# Shaping a nanobody against Arabidopsis LURP-one-related 7

The target is Protein LURP-one-related 7 from *Arabidopsis thaliana*, possibly a single domain of it.

Target sequence: MADSETPYHPDPEDLRRIPVDLFASKKLPGLSSGDLGFADSSEHLVFILRKSSSSLKSLLDSSGVPLFSISRLHNGVWELHKGDVEKRKDLVLTVKRTSKRFSKTESEVSFAGESSENLVIKGVPFQKSCTIYSQDSIVAQTSLMYKLRQIYVGRSKFRLTIFPGSIDHSLVVAMVAIFLQG

The binder is a nanobody (VHH), which starts as: ELQLVESGGGLVQAGGSLTVSCAASGFTFDDYAMGWSRQAPGKERELVAGITSGGSTYYADTVKGRFTISRDNAKNTLYLQMNSLKPEDTAMYYCAADQFYDSSGWEYFDYWGQGTQVTVSG

In silico complex, binder last:
């Protein structure tokens, strides 16, 4: 556990251990122009991703309070820090691309502090495809909202499924945002 | 205002090579995912290649290994190097930009250029 305060705490009861879906969209109630929202199945905003500059993004809660800043270094490594882009605090994790073959990409997530467990992200960023692994277990996975005339009905760009576990949902969203950009 | 202007199209013999480019202006180029689509007469528009702001690429199976997408963020320019061209590659090629996770897929990019014609003979 990289942080002492998380919005998600798994419940030991099986009914409370089901996967959580978030739906990414730029067109949601209460979302400002230019932002990407992550909403629950009822279209209530949970997280907001906002561009601050060409190399900086902010992850915000549903009220617009900054949770993390996302920045890309010159060497292609991404950093996640607590706090606003203007007042960045502790480094939380880094993401580095470790493999690229045609469209398939692999990246490694390294947590700062006492955590030594790295995560692996695999997918096709351009296609909004990514799966986050903790060793043999899937932490989270995106699903592209398939578009055909008969079956595509929403404005959601992709669905993010977060499986039960100890990793904070805001960290999962940040990792996905980083991977799909780079 | 965001503008995308393609160039470099033309007539080329089968087996030949051609590079098309797309000059972008009016936006922070580094933040956009970019792509090339093509449309042949009587066919639906097809996403050929894509590249994220971080440089991850995508290729349609029909062009994989023959086409290379690249971007020069310093020059706000997107490129498509096309090698081993075939008559079925004949199409109007369109540059497209996808602002920050905006589209559910490649076919609904927010911004498009006017296209440049590539004709492969023979």
């Amino acid at each position: 556990m990289a942080d002492s305060e998380t919005p998600y705490h798994p419940d030991p009861e099986d009914l409370r251990r089901i996967p959580v879906d978030l739906f990414a969209s730029k067109k949601l109630p209460g979302l400002s122009s230019g932002d990407l929202g992550f909403a629950d199945s009822s279209e209530h905003l949970v997280f907001i991703l906002r561009k601050s500059s060409s190399s900086l993004k902010s992850l915000l809660d549903s009220s617009g309070v900054p949770l993390f800043s996302i920045s890309r270094l010159h060497n292609g490594v991404w950093e996640l820090h607590k706090g606003d882009v203007e007042k960045r605090k502790d480094l939380v994790l880094t993401v580095k691309r470790t493999s690229k073959r045609f469209s398939k990409t692999e990246s490694e997530v390294s947590f700062a502090g006492e955590s030594s467990e790295n995560l692996v992200i695999k997918g096709v960023p351009f296609q909004k495809s990514c799966t986050i692994y903790s060793q043999d277990s899937i932490v989270a996975q995106t699903s592209l909202m398939y578009k055909l005339r008969q079956i595509y009905v929403g404005r959601s760009k992709f669905r993010l499924t977060i499986f039960p576990g100890s990793i904070d949902h805001s960290l999962v969203v940040a990792m996905v945002a980083i991977f799909l950009q780079g | 205002e965001l503008q995308l202007v393609e160039s470099g199209g033309g007539l080329v013999q089968a087996g030949g090579s051609l590079t098309v480019s797309c000059a972008a202006s009016g936006f922070t180029f580094d933040d956009y995912a970019m792509g090339w689509s093509r449309q042949a007469p009587g066919k639906e528009r097809e996403l050929v290649a894509g590249i994220t702001s971080g440089g991850s690429t995508y290729y349609a199976d029909t062009v994989k290994g023959r086409f290379t997408i690249s971007r020069d963020n310093a020059k706000n320019t997107l490129y498509l190097q096309m090698n081993s061209l075939k008559p079925e590659d004949t199409a109007m090629y369109y540059c497209a930009a996808d602002q920050f996770y905006d589209s559910s897929g490649w076919e609904y990019f927010d911004y498009w250029g006017q296209g440049t014609q590539v004709t492969v003979s023979g």

The site draws on strands, loops and a helix near the target's C-terminus. It mixes nonpolar residues, such as Leu36, Leu49, Phe126, Phe158 and Leu180, with basic ones, including Lys26, Lys51, Lys57, Arg72 and Lys128.

All structures and binding effects here are model predictions rather than measurements, so experiments might show otherwise. Residues are numbered sequentially along each chain, not by an antibody scheme. Each mutant is made from the best design so far, initially the starting nanobody, which the model cannot place reliably on the target.

## F100Y/Y101F

Exchanging two neighboring aromatic residues in the binder's third hypervariable loop, CDR3, is computed to be neutral. The swap amounts to moving a hydroxyl from one ring to the next. The binding mode remains undefined, and the starting design stays.

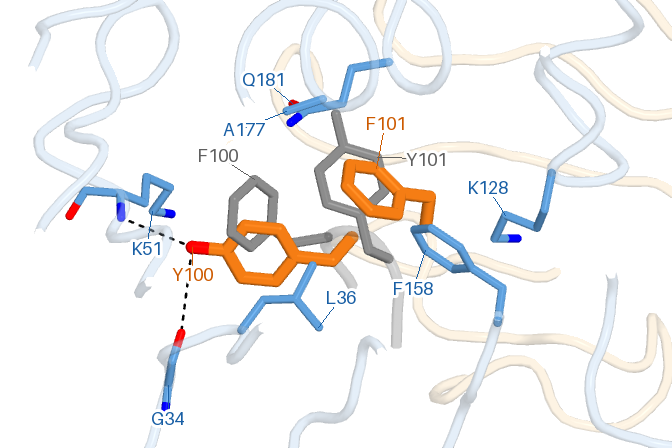
F100Y/Y101F, with old side chains in gray, new ones in orange and target residues, including Leu36, Lys128 and Phe158, in blue. Only one of the repeated predictions is pictured each time, with dashes for its possible hydrogen bonds; the text counts only contacts that most of the models share.

## T62S/K64E/F100Y

Combining two framework mutations with the CDR3 tyrosine leaves the nanobody about as likely to bind, by the model. Position 62 loses a methyl group and position 64 reverses its charge, but no dependable pose emerges, and nothing is kept.

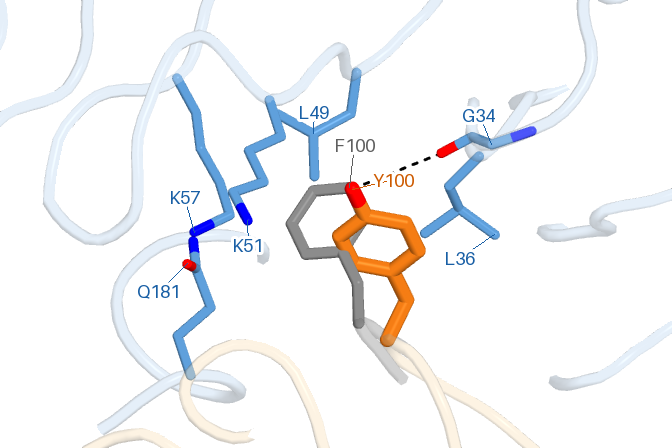
F100Y, shown with target residues including Gly34, Leu36, Leu49 and Lys57.

## F100Y/S103W/W106S

This CDR3 mutant is computed to be probably unfavorable. Besides adding the hydroxyl at position 100, it effectively moves a bulky tryptophan from 106 to 103. Without a trustworthy pose, contacts cannot explain the result, and the mutant is set aside.

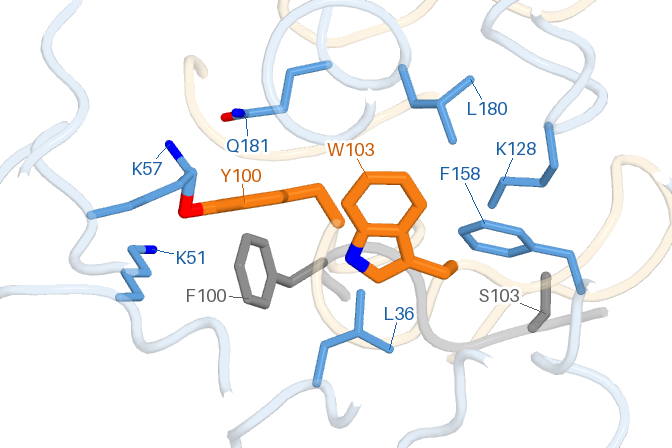
F100Y and S103W, with target residues including Leu36, Lys128, Phe158 and Leu180.

## F100W/W106Y

Enlarging the ring at binder position 100 while shrinking the one at 106 makes no appreciable computed difference. The model still cannot settle on a placement, so the starting sequence remains the best design so far.

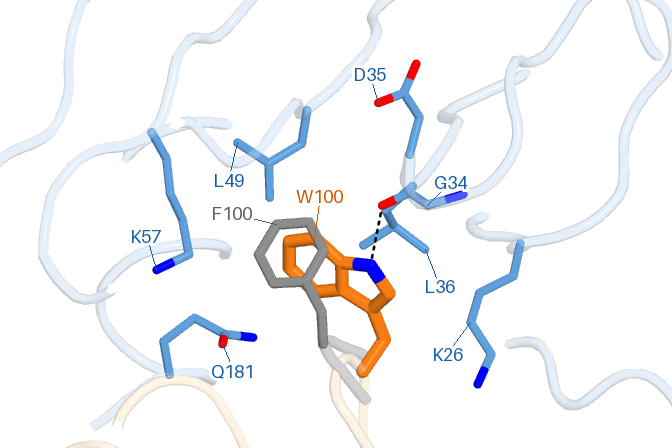
F100W, with target residues including Lys26, Leu36, Leu49 and Lys57.

## F100Y/Y101F/D102G/S103E

With these four consecutive CDR3 mutations, the nanobody is far more likely to bind, by the model. It now adopts a defined pose. Its Tyr100 hydrogen-bonds to the backbone of target Gly34 and Leu49 and lies against Asp35, Leu36 and Lys57. Its Phe101 sits among target Leu36, Leu49, Phe158, Ala177 and Leu180, with Lys128 and Gln181 alongside, a largely nonpolar setting suited to a phenyl ring. The backbone of binder Gly102 hydrogen-bonds to target Lys128, while binder Glu103 forms a salt bridge with target Lys26 and touches Ser156.

The aromatic swap alone is neutral, so the gain appears to need D102G, S103E or both. Glycine may let the loop bend so that the rings can seat, though no mutant isolates that effect. All four mutations are carried forward.

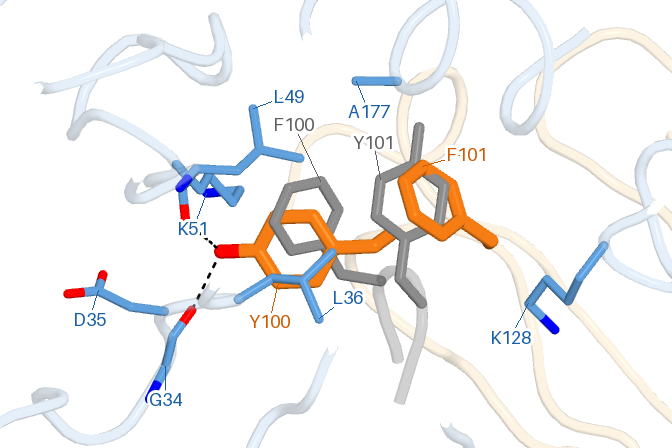
F100Y and Y101F, with target residues including Gly34, Leu36, Leu49, Lys128 and Ala177.

## E103D

Shortening this acidic CDR3 side chain by one methylene is computed to be favorable. Where Glu103 reaches target Lys26 and Ser156, Asp103 pairs with target Lys128. Elsewhere, binder Gln99 gains a hydrogen bond to the backbone of target Gly34, and binder Tyr108 shifts from target Arg155 to Lys26. Since one salt bridge replaces another, the benefit may lie in a shorter side chain fitting the loop better. Asp103 is kept.

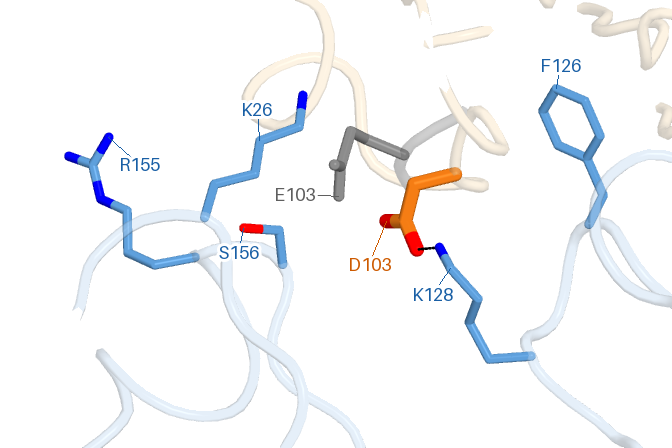
E103D, with target Lys26, Phe126, Lys128, Arg155 and Ser156.

## S53E/W106Y

By the model, this pairing of a CDR2 and a CDR3 mutation is less likely to bind. Binder Ser53 hydrogen-bonds to target Arg72 and the backbone of Gln181. Glu53 keeps a backbone link to Gln181 and gains a salt bridge with target Lys57, but gives up Arg72. Binder Tyr106 rests on target Arg155, whereas Trp106 has no lasting partner.

CDR1 contacts also rearrange, and binder Gly54 loses its hydrogen bond to target Arg97. The losses may outweigh the gains, but neither mutation can be blamed separately. The pair is dropped.

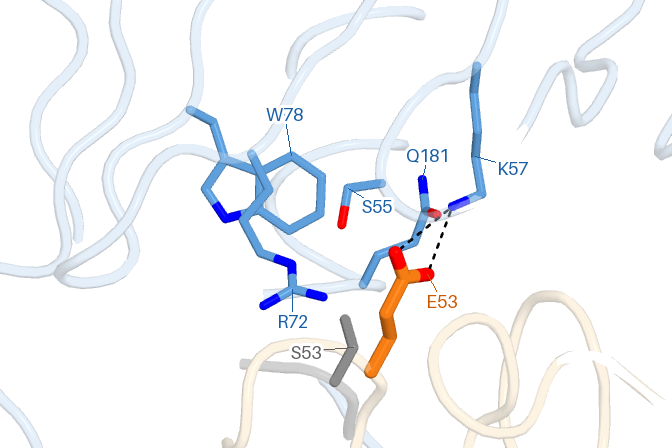
S53E, with target Ser55, Lys57, Arg72, Trp78 and Gln181.

## Y100W

Tryptophan at this CDR3 position is computed to be about as favorable as tyrosine. Tyr100 hydrogen-bonds to the target backbone at Gly34, Leu49 and Lys51. Trp100 retains only the Gly34 bond, but spreads its larger ring onto target Arg50, Lys51 and Gln181. Broader packing plausibly offsets the lost polar contacts. The best design so far keeps Tyr100.

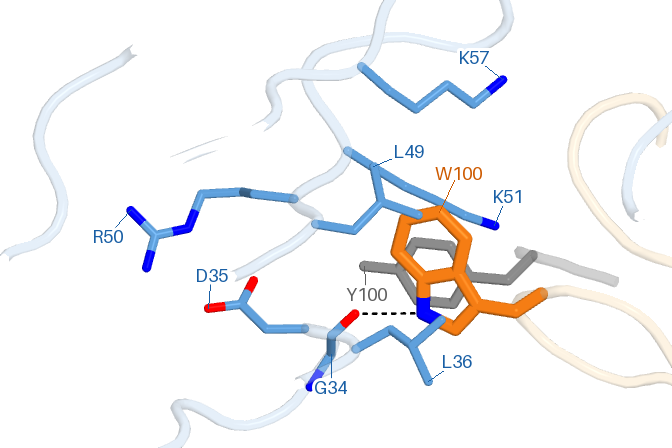
Y100W, with target residues including Gly34, Leu49, Arg50 and Lys51.

## K64R/Y100W

Adding a conservative framework mutation to the tryptophan leaves the modelled likelihood of binding essentially unchanged. Neither lysine nor arginine at binder position 64 engages the target steadily, and Trp100 again trades hydrogen bonds for packing against target Arg50 and Lys51. This mutant is not retained.

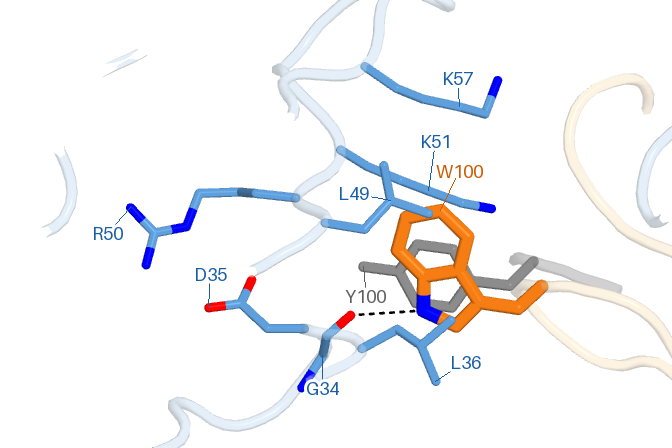
Y100W, with target residues including Leu36, Leu49, Lys51 and Lys57.

## F27R/G35A/S53E/Y100W

This mutant, altered in all three CDRs, is computed to be slightly favorable. In CDR1, Arg27 makes no persistent target contact, like the phenylalanine it replaces, and Ala35 only grazes target Phe126. Binder Glu53 now forms salt bridges with both target Lys57 and Arg72 and lies against Trp78, so its carboxylate complements a basic patch. Binder Trp100 keeps the hydrogen bond to target Gly34, and its packing extends to Lys26. Binder Asp31 gains contacts with target Lys51, and binder Ser56 a hydrogen bond to target Arg97.

Holding on to Arg72 may be why glutamate fares better here than in S53E/W106Y, but the small gain cannot be assigned to one mutation. All four enter the best design so far.

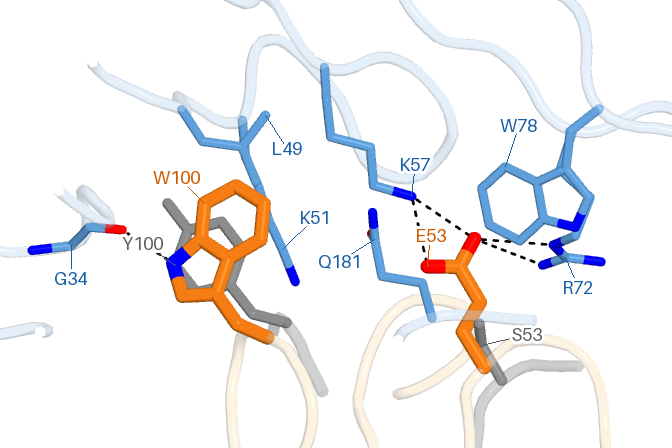
Y100W and S53E, with target residues including Gly34, Leu49, Lys57, Arg72 and Trp78.

## D103S/E107K

Replacing two CDR3 acids, one with a base, is computed to be neutral. Binder Ser103 loses the salt bridge to target Lys128 and only brushes the surface, while position 107 has no stable contact with either charge. The salt bridge therefore seems dispensable in this combination, consistent with size mattering more than charge at 103. Neither mutation is adopted.

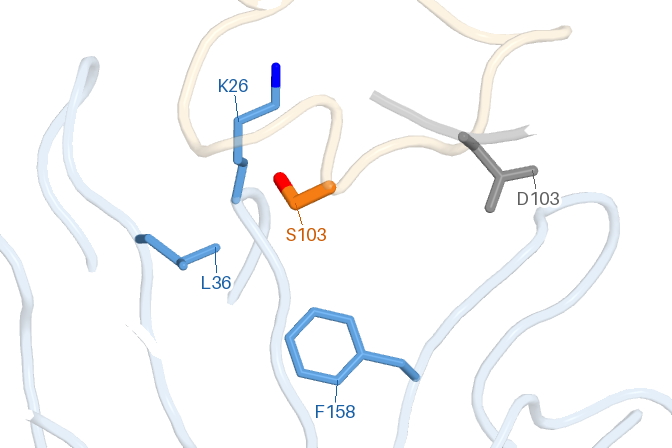
D103S, with the old binder laid onto the new pose beside target Lys26, Leu36 and Phe158.

## G102V/D103E

Enlarging these adjacent CDR3 residues makes the nanobody less likely to bind, by the model. Binder Val102 contacts target Phe126 but lacks glycine's backbone hydrogen bond to Lys128. Binder Glu103 also leaves Lys128, returning to target Lys26 and Ser156, and framework Leu47 loses its contact with target Phe126.

Reversing the favorable E103D probably accounts for part of the decline. A branched valine may also restrict the loop, though its share is unknown. Gly102 and Asp103 stay.

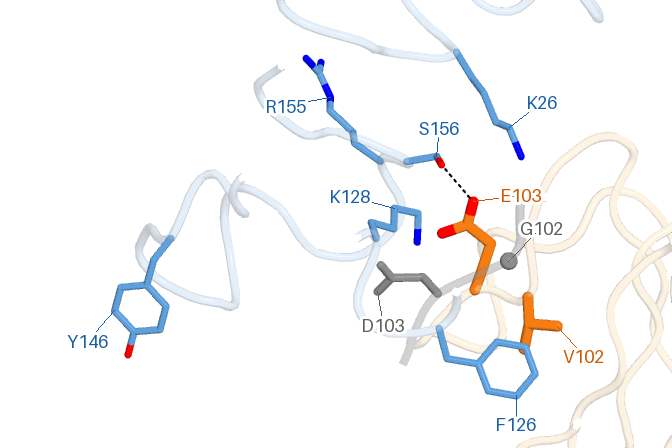
G102V/D103E, with target residues including Lys26, Phe126, Lys128 and Ser156.

## D103S/S104Y/E107Q

The model finds this triple CDR3 mutant about as likely to bind as the best design so far. Binder Ser103 again gives up the salt bridge with target Lys128. Binder Tyr104 loses serine's backbone hydrogen bond to target Phe126 without finding a steady partner, and Gln107 has none either. The contacts do not explain why these losses cost so little. The mutations are not carried forward.

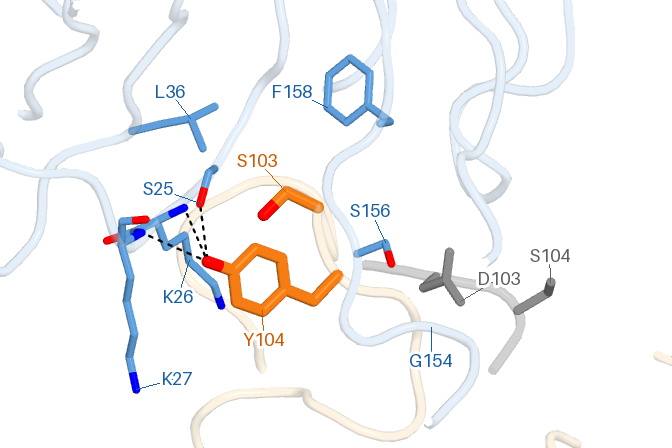
S104Y and D103S, with the old binder laid onto the new pose beside target residues including Lys26, Leu36, Ser156 and Phe158.

## E107Q

On its own, neutralizing this CDR3 glutamate is computed to be slightly unfavorable. Neither side chain holds a contact with the target. Binder Ser104 gains packing against target Phe126 and Gln127, and binder Trp106 against target Tyr146, while binder Glu53 slips off target Trp78. Any effect is presumably indirect, and simple charge attraction is a doubtful explanation, since both earlier mutants that remove this acid are neutral. Glu107 remains.

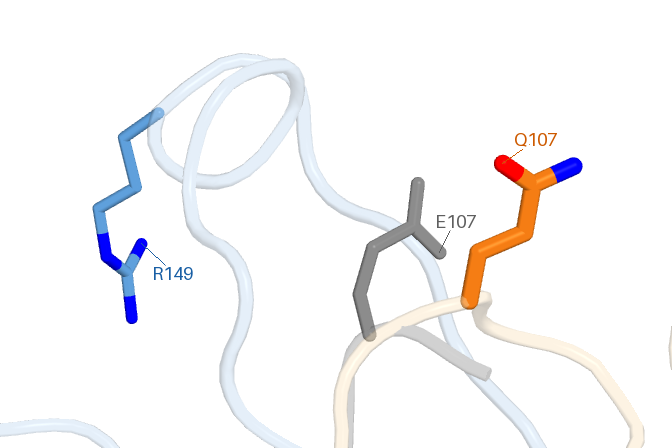
E107Q, with target Arg149.

## The resulting design and what the target favors

The best design overall carries F27R/G35A/S53E/F100W/Y101F/D102G/S103D. By the model, it is far more likely to bind than the starting nanobody, and its interface is predicted with confidence.

Final sequence: ELQLVESGGGLVQAGGSLTVSCAASGRTFDDYAMAWSRQAPGKERELVAGITEGGSTYYADTVKGRFTISRDNAKNTLYLQMNSLKPEDTAMYYCAADQWFGDSGWEYFDYWGQGTQVTVSG

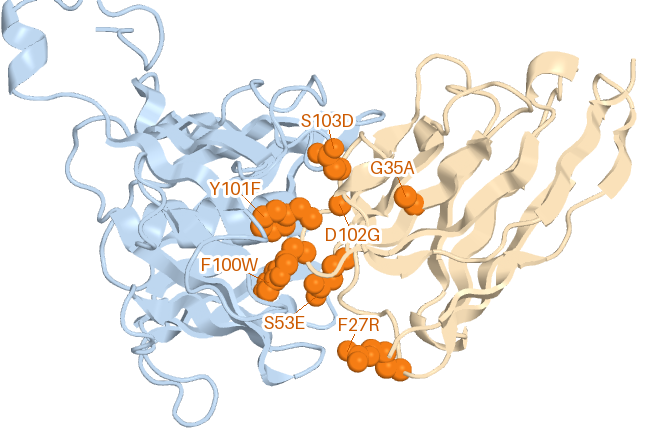
The whole final complex, with the target in pale blue, the binder in pale orange and side chains that differ from the start as orange spheres.

The predictions favor a CDR3 with two aromatic residues followed by two small ones. Binder position 100 takes tyrosine or tryptophan, each able to pack against target Leu36 and Leu49 while hydrogen-bonding to the Gly34 backbone. Binder Phe101 occupies the nonpolar patch around target Phe158, Ala177 and Leu180. Glycine at 102 and aspartate at 103 engage target Lys128, with serine tolerated at 103 in the combinations tried.

Around this core, the favored design meets basic residues with acids: binder Asp31 pairs with target Lys51, Glu53 with Lys57 and Arg72, and Asp98 and Asp110 with Lys26. Binder Ala33, Leu47, Thr52, Tyr58 and Phe109 gather around target Phe126.

The predictions argue against lengthening Asp103 to glutamate, with or without valine at 102, and mildly against E107Q alone. No mutant that replaces Trp106 improves the design, and reshuffling the aromatic residues brings no computed gain while the binder keeps its original Asp102 and Ser103.